Designing a minibinder against the Wizardvirus minor tail protein

How does a small helical protein cover a surface whose chemistry shifts every few residues? Our site on the Wizardvirus minor tail protein mixes aliphatic side chains and aromatic rings with acids, a lysine and exposed backbone. A binder has to shield the greasy parts from water while giving new partners to the polar groups it buries.

Here is the target: MTQQPTVGRIVHYQSYGTPGGEYPPEPRAAIITEVNYTVDLEAMVQAGIDGEYVQDADGARFEPRTGPWIPIEELPKKPVVSVCVINPTGLFFKQGLPFAEEPTPGHWNWPPRTDTITVHTITDNDSTAEKIQRDQQRRMGRYTR

And here is our starting design, a minibinder of 78 residues: MSLSVRTKVRLIRLALALDQGKWPLLALRALAEQARPVDPEFAEQIERVIEKYEQREDAGGPPADPDDVAEEAIRVVQ

Here is the predicted structure of the unmutated complex.
Amino acid sequence: MTQQPTVGRIVHYQSYGTPGGEYPPEPRAAIITEVNYTVDLEAMVQAGIDGEYVQDADGARFEPRTGPWIPIEELPKKPVVSVCVINPTGLFFKQGLPFAEEPTPGHWNWPPRTDTITVHTITDNDSTAEKIQRDQQRRMGRYTR
Amino acid sequence: MSLSVRTKVRLIRLALALDQGKWPLLALRALAEQARPVDPEFAEQIERVIEKYEQREDAGGPPADPDDVAEEAIRVVQ
Repeated sequence: MTQQPTVGRIVHYQSYGTPGGEYPPEPRAAIITEVNYTVDLEAMVQAGIDGEYVQDADGARFEPRTGPWIPIEELPKKPVVSVCVINPTGLFFKQGLPFAEEPTPGHWNWPPRTDTITVHTITDNDSTAEKIQRDQQRRMGRYTR
Repeated sequence: MSLSVRTKVRLIRLALALDQGKWPLLALRALAEQARPVDPEFAEQIERVIEKYEQREDAGGPPADPDDVAEEAIRVVQ
């Protein structure tokens, strides 16, 4: 991954689709809402880091079979993102999604080109169109169509 | 080559503990990828658990609960 994920970036999320085939697997527009870091298990294996996770009164650490203890913060990490998924029927939130270069179920990927997907205000019980128009007028001016 | 049941359970618990259970399906996915060359049957078992919960989430179900995911993963390898 050569681009850095940042909050607000528009990406694709690949859904699994429904078991009954009502909706096929397909990419969805999504907006990164949070960037987090998870332990990179592949990097640990390649570095030969094998051992146990220990949690006690002094905190959490990894105790390798050989070598010094490793604070959890110092274990190899890789980025993961949380997203707001924009479906035709509504918004859903997914957390801790891994990256894939190609569309892969349960993963996020960079759009193939410079396509931009407009963020819409999330509403539970209010008029969505009214909120979107108000926000656009405040922030960025009016978009047509 | 295949891993013992005790080792499989240890690996599942380790994977989930490293992020304090925050993203249980992500942790299991990473485990399955690393296990595939050593024990492909174990990797497939883990992937079935991942798919079960991912499909529930994509169908509008709640986020996968880390405790439920751990129990299911441990159950399927025993």

Every effect on binding described here comes from a computed interface score on computed structures, with no experiment behind it.

The binder's first helix lies against the target's V39, Y53 and F62 and reaches an acidic loop at D50. A binder loop and the second helix cover the target's V80, P98 and L41, and the third helix meets the target's Y16 and K94. Each trial makes a change to the best design so far, which we call the reference, and is judged against it.

1. We begin with W23L, in the loop after the binder's first helix. The tryptophan rests against the target's N36, Y37, T38, V80, Q95 and G96. The change is predicted to be severely damaging, and the starting design remains the reference. With leucine, the binder can no longer be placed reliably on the target. Leucine is hydrophobic too, but it probably cannot span these strands as the broad indole ring does.

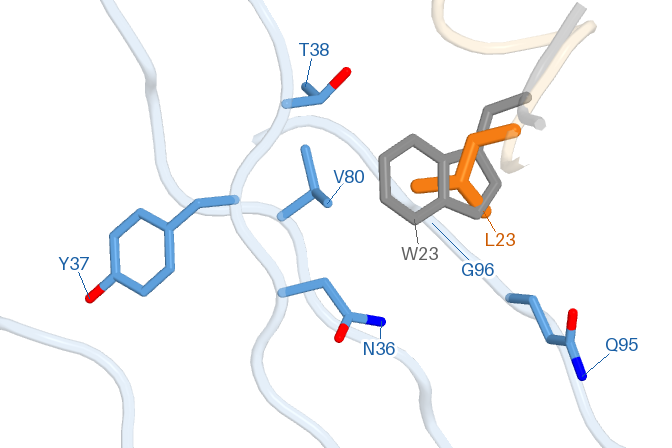
W23L is shown with the old side chain in gray, the new one in orange, and target residues including T38, V80 and Q95 in blue. Throughout, dashed lines are the polar contacts of just the one model drawn; only those that persist from model to model count as bonds in the text.

2. Now take R29H, in the second helix, where the arginine hydrogen-bonds to the target's Y16 and leans on its H107. This variant ranks far higher and becomes the reference. The histidine gives up the hydrogen bond, stays against H107 and also meets the target's P98. A compact ring plausibly fits beside a proline and another histidine better than a long, charged chain that is costly to hold still.

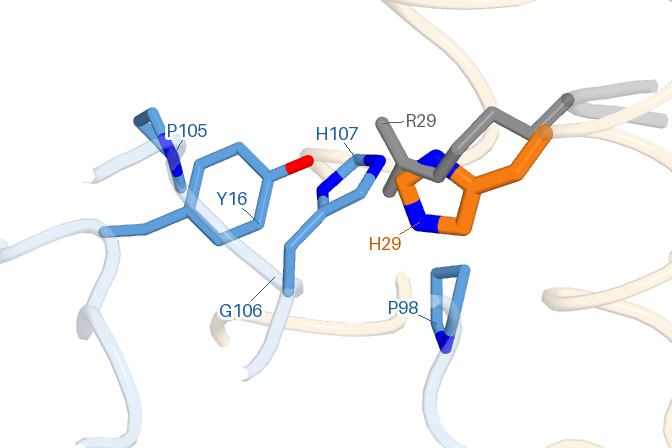
R29H is shown with the target's Y16, P98 and H107.

3. With H29 carried forward, we try K22Q, at a loop lysine that has no lasting contact with the target. By the score, the result is far inferior, so the lysine stays. The glutamine finds no steady partner either, but other things move. The binder's D19 loses its hold on the target's T38 and V39 backbone, and the binder's E33 comes near a like charge, the target's E42. These shifts may outweigh a contact gained between the binder's L18 and the target's M44, although how the change causes them is unclear.

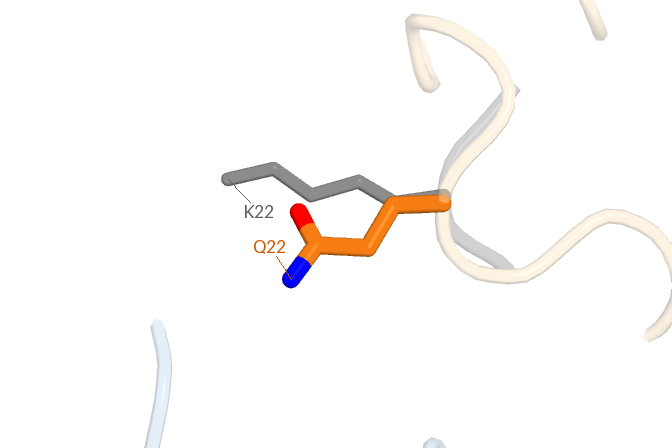
K22Q is shown with no target residue near enough to draw.

4. W23D puts an acid in place of the loop tryptophan, which in this reference touches the target's N36, T38, V80, Q95 and G96. It ranks far lower and is set aside. No dependable binding arrangement emerges. Aspartate would cover little of this patch, and burying its charge there is likely to be expensive.

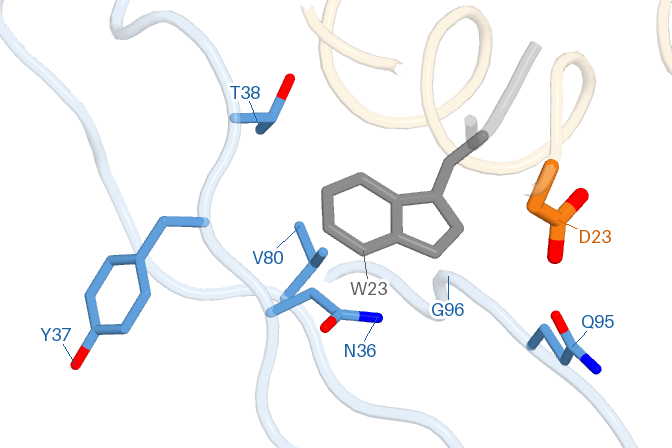
W23D appears among the target's N36, T38, V80 and Q95.

5. Let's move to the first helix for L18S. Here the leucine sits against the target's V39. Serine is predicted to be highly damaging, and we keep the reference. The placement of the binder becomes uncertain, so we can only infer the cause: a small hydroxyl side chain would leave a hydrophobic surface poorly covered.

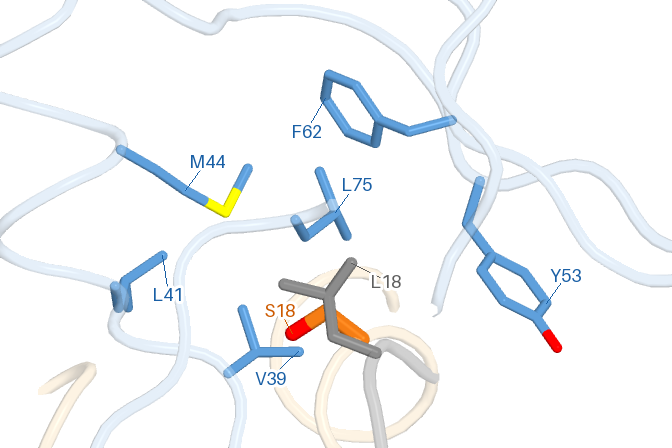
L18S is laid onto the earlier design's pose, near the target's V39, M44, Y53 and F62.

6. In the third helix, Q55A shortens a glutamine that lies against the target's Y16 and P19 and hydrogen-bonds to the backbone of its G17. The change is predicted to be tolerated, ranking about level with the reference, and is not carried forward. Alanine only grazes Y16 and G17, while the binder's D58 picks up contact with the target's S15. Perhaps that compensates, or perhaps the hydrogen bond is worth little more than one made with water.

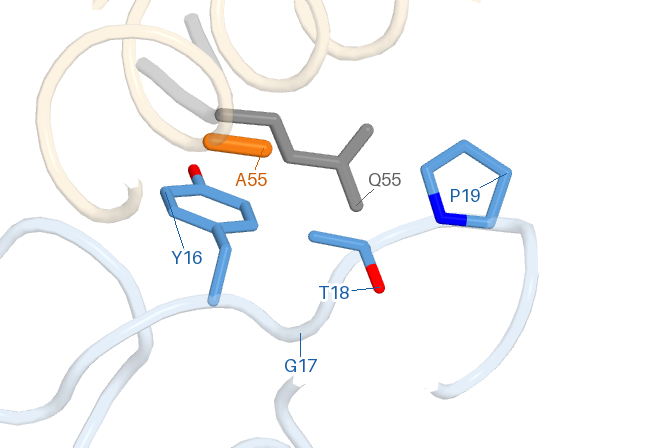
Q55A is shown beside the target's Y16, G17, T18 and P19.

7. What about L18W, which puts a large aromatic ring where the leucine meets the target's V39? The variant is far inferior by the score, and leucine is retained. The prediction settles on no trustworthy complex. Since serine and tryptophan both fare badly, this position seems to need a side chain that is both hydrophobic and moderate in size.

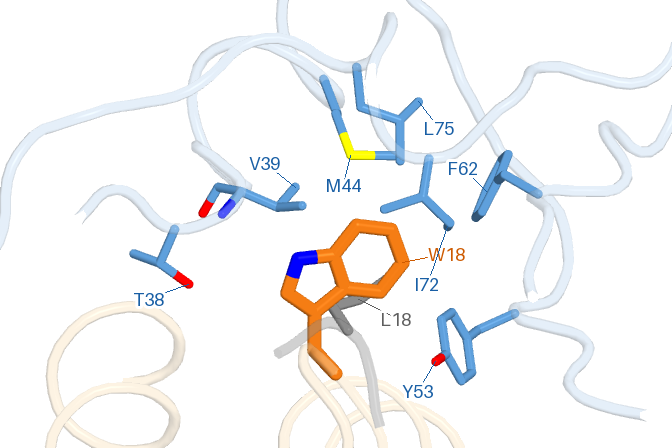
L18W is shown with target residues including V39, M44, F62 and I72.

8. W23T brings a short, branched, neutral residue to the loop position that covers the target's N36, T38, V80, Q95 and G96. The prediction is that this is very damaging, so the reference stands. Again the binder has no reliable placement. Hydrophobic, acidic and neutral polar replacements have now fared alike, which suggests that the size and flat shape of the indole are what count.

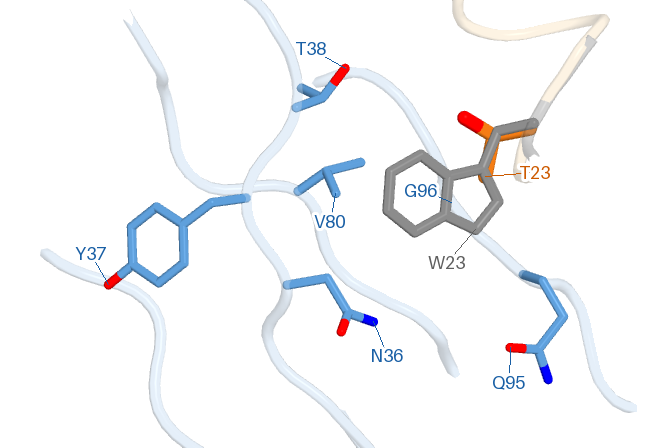
W23T is laid onto the earlier design's pose, with the target's N36, T38, V80 and Q95.

9. With H29Q we replace the second-helix histidine that nestles against the target's P98 and H107. Glutamine ranks far lower, and histidine stays. The modelled complex is too uncertain for us to read its contacts. Glutamine can mimic some of histidine's hydrogen bonding, but like arginine it is flexible and has no ring, so both comparisons point to ring packing as the likely benefit.

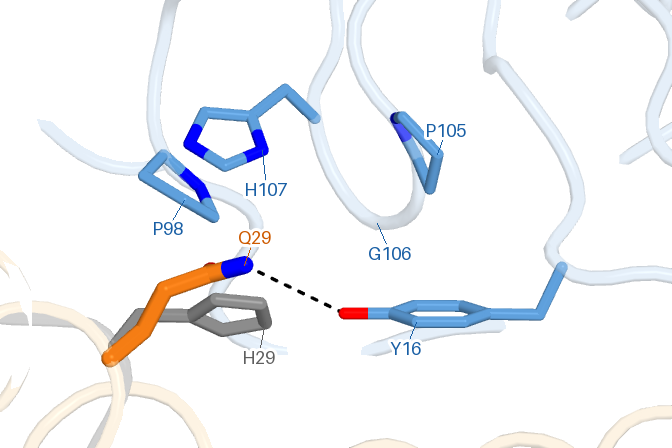
H29Q appears next to the target's P98, P105, G106 and H107.

10. E51D removes one methylene from a third-helix glutamate that lies along the target's Y16. By the score this is inferior, and we leave it behind. The aspartate still touches Y16 and even adds a hydrogen bond to it. Elsewhere, though, the binder's W23 loses the target's Q95, and the binder's Q55 loses the target's P19. The shorter side chain may make its bond at the expense of the wider fit.

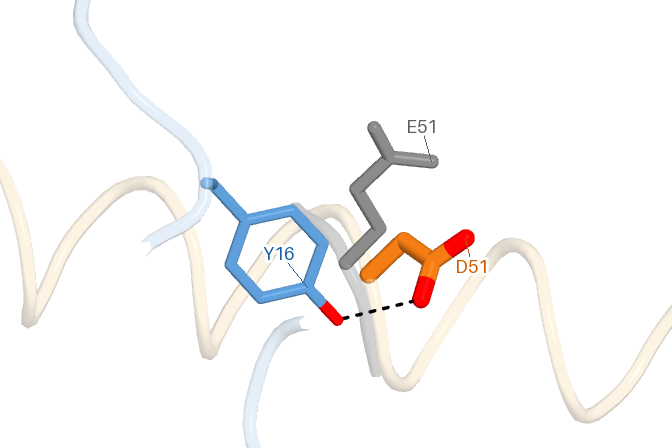
E51D is shown with the target's Y16.

11. R10E reverses a charge in the first helix. The arginine forms salt bridges with the target's D50 and E52 and hydrogen-bonds to its G51 backbone, while also lying near the target's positive R65. The reversal is predicted to be strongly damaging and is not kept. The binder adopts a different pose, with the glutamate hydrogen-bonded to the target's Y53 backbone and pressed against the like charge of E52. Trading salt bridges for repulsion is the probable cost.

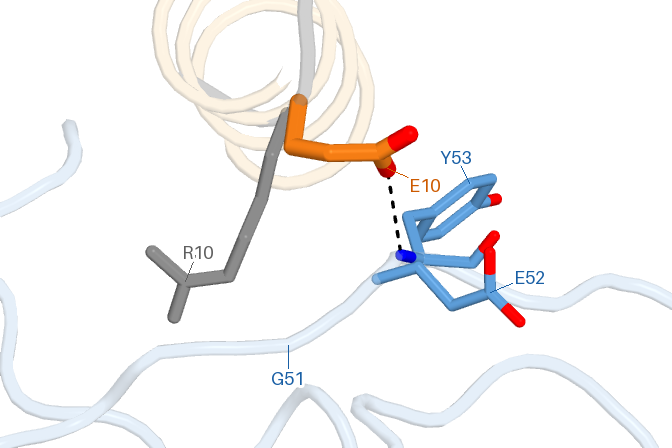
R10E is shown with the old binder laid onto the variant's pose, beside the target's G51, E52 and Y53.

12. Back in the third helix, E57G changes a glutamate that forms a salt bridge with the target's K94. The design ranks far lower, leaving the reference in place. No convincing docked arrangement is found. Glycine removes the charge and also tends to loosen a helix, and this trial cannot separate the two effects.

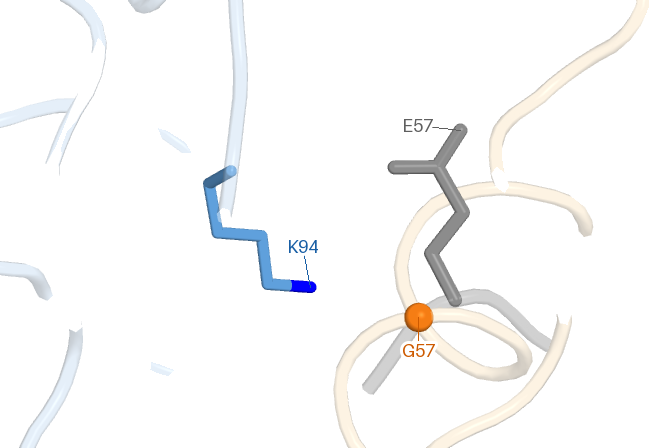
E57G is shown with the target's K94.

13. Consider L31F, in the second helix, where the leucine only brushes the target's L41. Phenylalanine proves far inferior by the score, so we stay with leucine. The ring makes the same glancing contact, and the interface offers no explanation. The added bulk might disturb the binder's own packing, but that is conjecture.

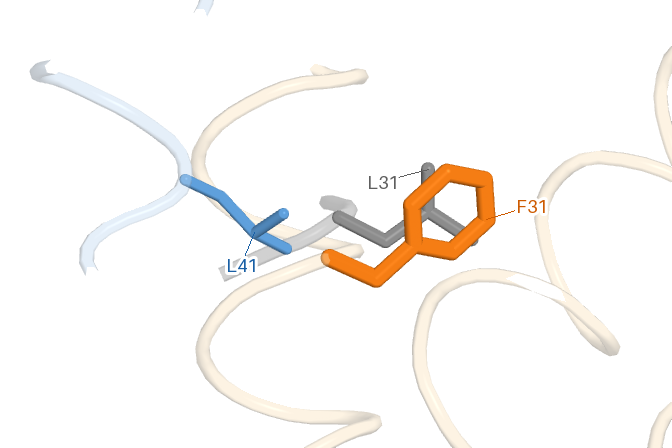
L31F appears with the target's L41.

14. E54I places a branched hydrocarbon at a third-helix position where glutamate both rests on the target's Y16 and pairs with its K94. We get a far lower ranking, and the glutamate remains. Isoleucine keeps the contact with Y16 but cannot form the salt bridge. Across the interface, the binder's D19 also lets go of the target's T38 and V39, as it does with K22Q. Either loss could contribute, and touching the tyrosine is apparently not enough.

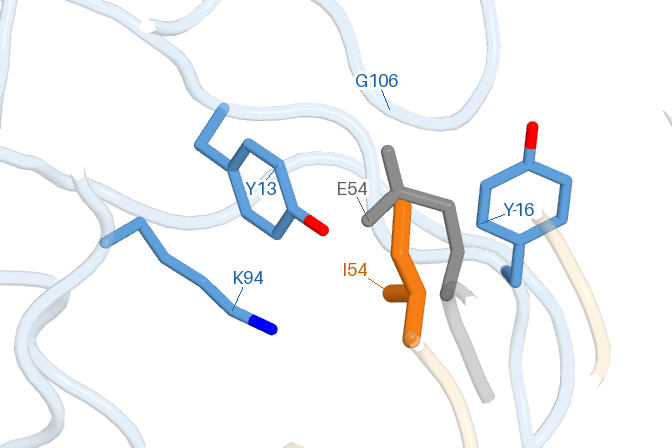
E54I is shown among the target's Y13, Y16, K94 and G106.

15. Q34V changes a second-helix glutamine that sits against L41, E42 and V45 on a target helix. This is predicted to be advantageous, and the variant becomes the reference. Valine touches the same residues, and the binder's L18 gains contact with the target's M44. That contact also appears with K22Q, so it guarantees nothing by itself. A likely reason for the gain is that a compact hydrocarbon suits the target's leucine and valine better than a polar amide does.

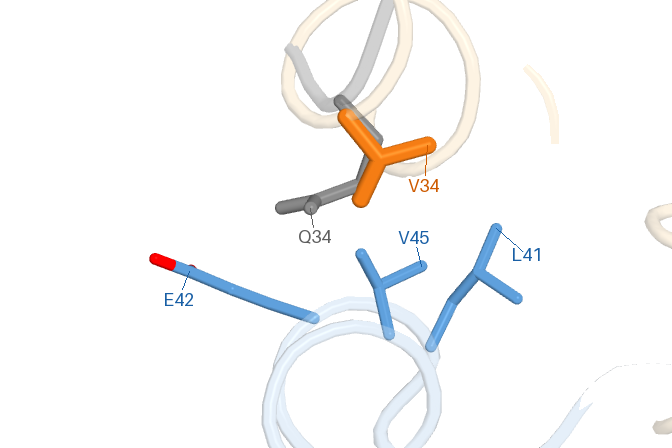
Q34V is shown facing the target's L41, E42 and V45.

16. On the design carrying H29 and V34, we try L26Q. This second-helix leucine contacts the target's T38, V80, G96 and P98. The two designs rank about the same, so the reference is unchanged. Glutamine holds on to V80 and P98 only, while the binder's L18 adds a contact with the target's F62. The methylenes of glutamine may supply enough of the packing that leucine provides.

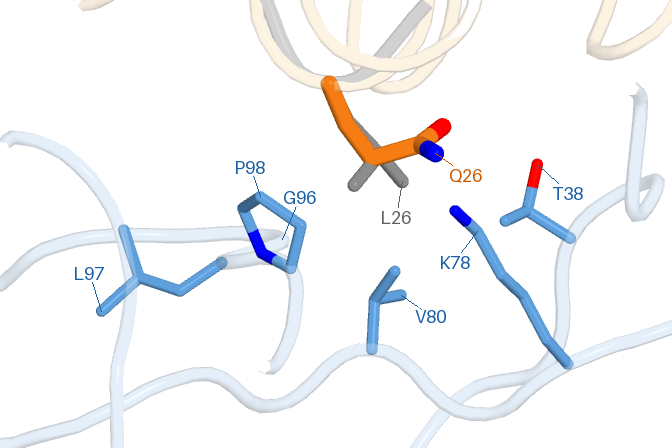
L26Q appears with the target's T38, V80, G96 and P98.

17. P63L alters a proline in the loop after the third helix, where it makes no consistent contact with the target. Leucine is predicted to be tolerated, with no clear gain or loss, and is not adopted. It does reach the target's Q95. That contact may be too peripheral to matter, or it may be offset by a more flexible loop.

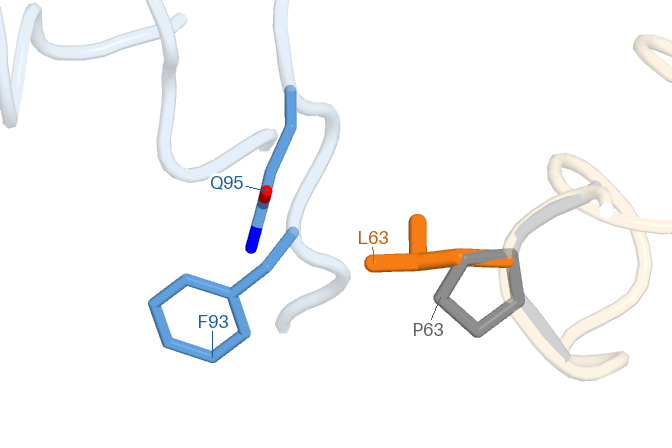
P63L is shown near the target's F93 and Q95.

The best design overall is the one from trial 15, carrying R29H and Q34V. It ranks far higher than the start, and its interface is predicted with confidence.

Here is its sequence: MSLSVRTKVRLIRLALALDQGKWPLLALHALAEVARPVDPEFAEQIERVIEKYEQREDAGGPPADPDDVAEEAIRVVQ

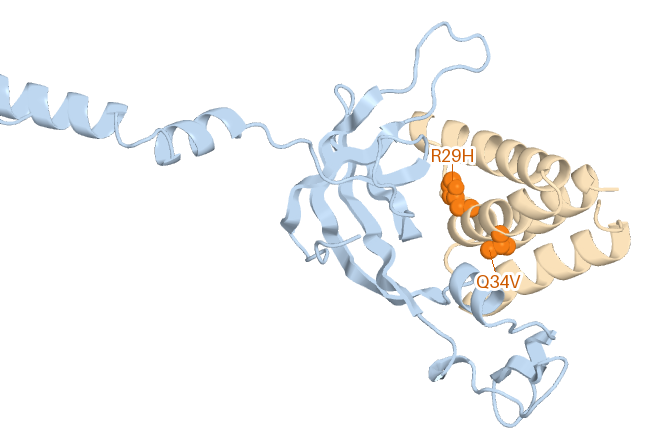
The whole final complex is shown with the target in pale blue, the binder in pale orange, and the side chains changed by R29H and Q34V as orange spheres.

So what does this target want from a binder? The predictions favor hydrophobic and ring-shaped side chains of well-matched size. Tryptophan at binder position 23 spreads over the target's T38, V80 and Q95, and leucine at 18 meets its V39 and M44. Histidine at 29 suits the target's P98 and H107, and valine at 34 suits its L41 and V45.

Around that packing, the predictions favor complementary charges: arginine at binder position 10 for the target's D50 and E52, and glutamates at 54 and 57 for its K94. At binder position 51, glutamate is preferred to aspartate against the target's Y16. The binder's D19 and D58 make hydrogen bonds that look worth preserving, although neither is tested directly. Binder positions 26, 55 and 63 each tolerate the one replacement tried.

The predictions argue against shrinking the binder's W23, making L18 much larger or small and polar, giving up the ring at 29, and removing or reversing the paired charges. They also call for care at the binder's K22 and L31, where residues with little or no target contact still matter greatly to predicted binding.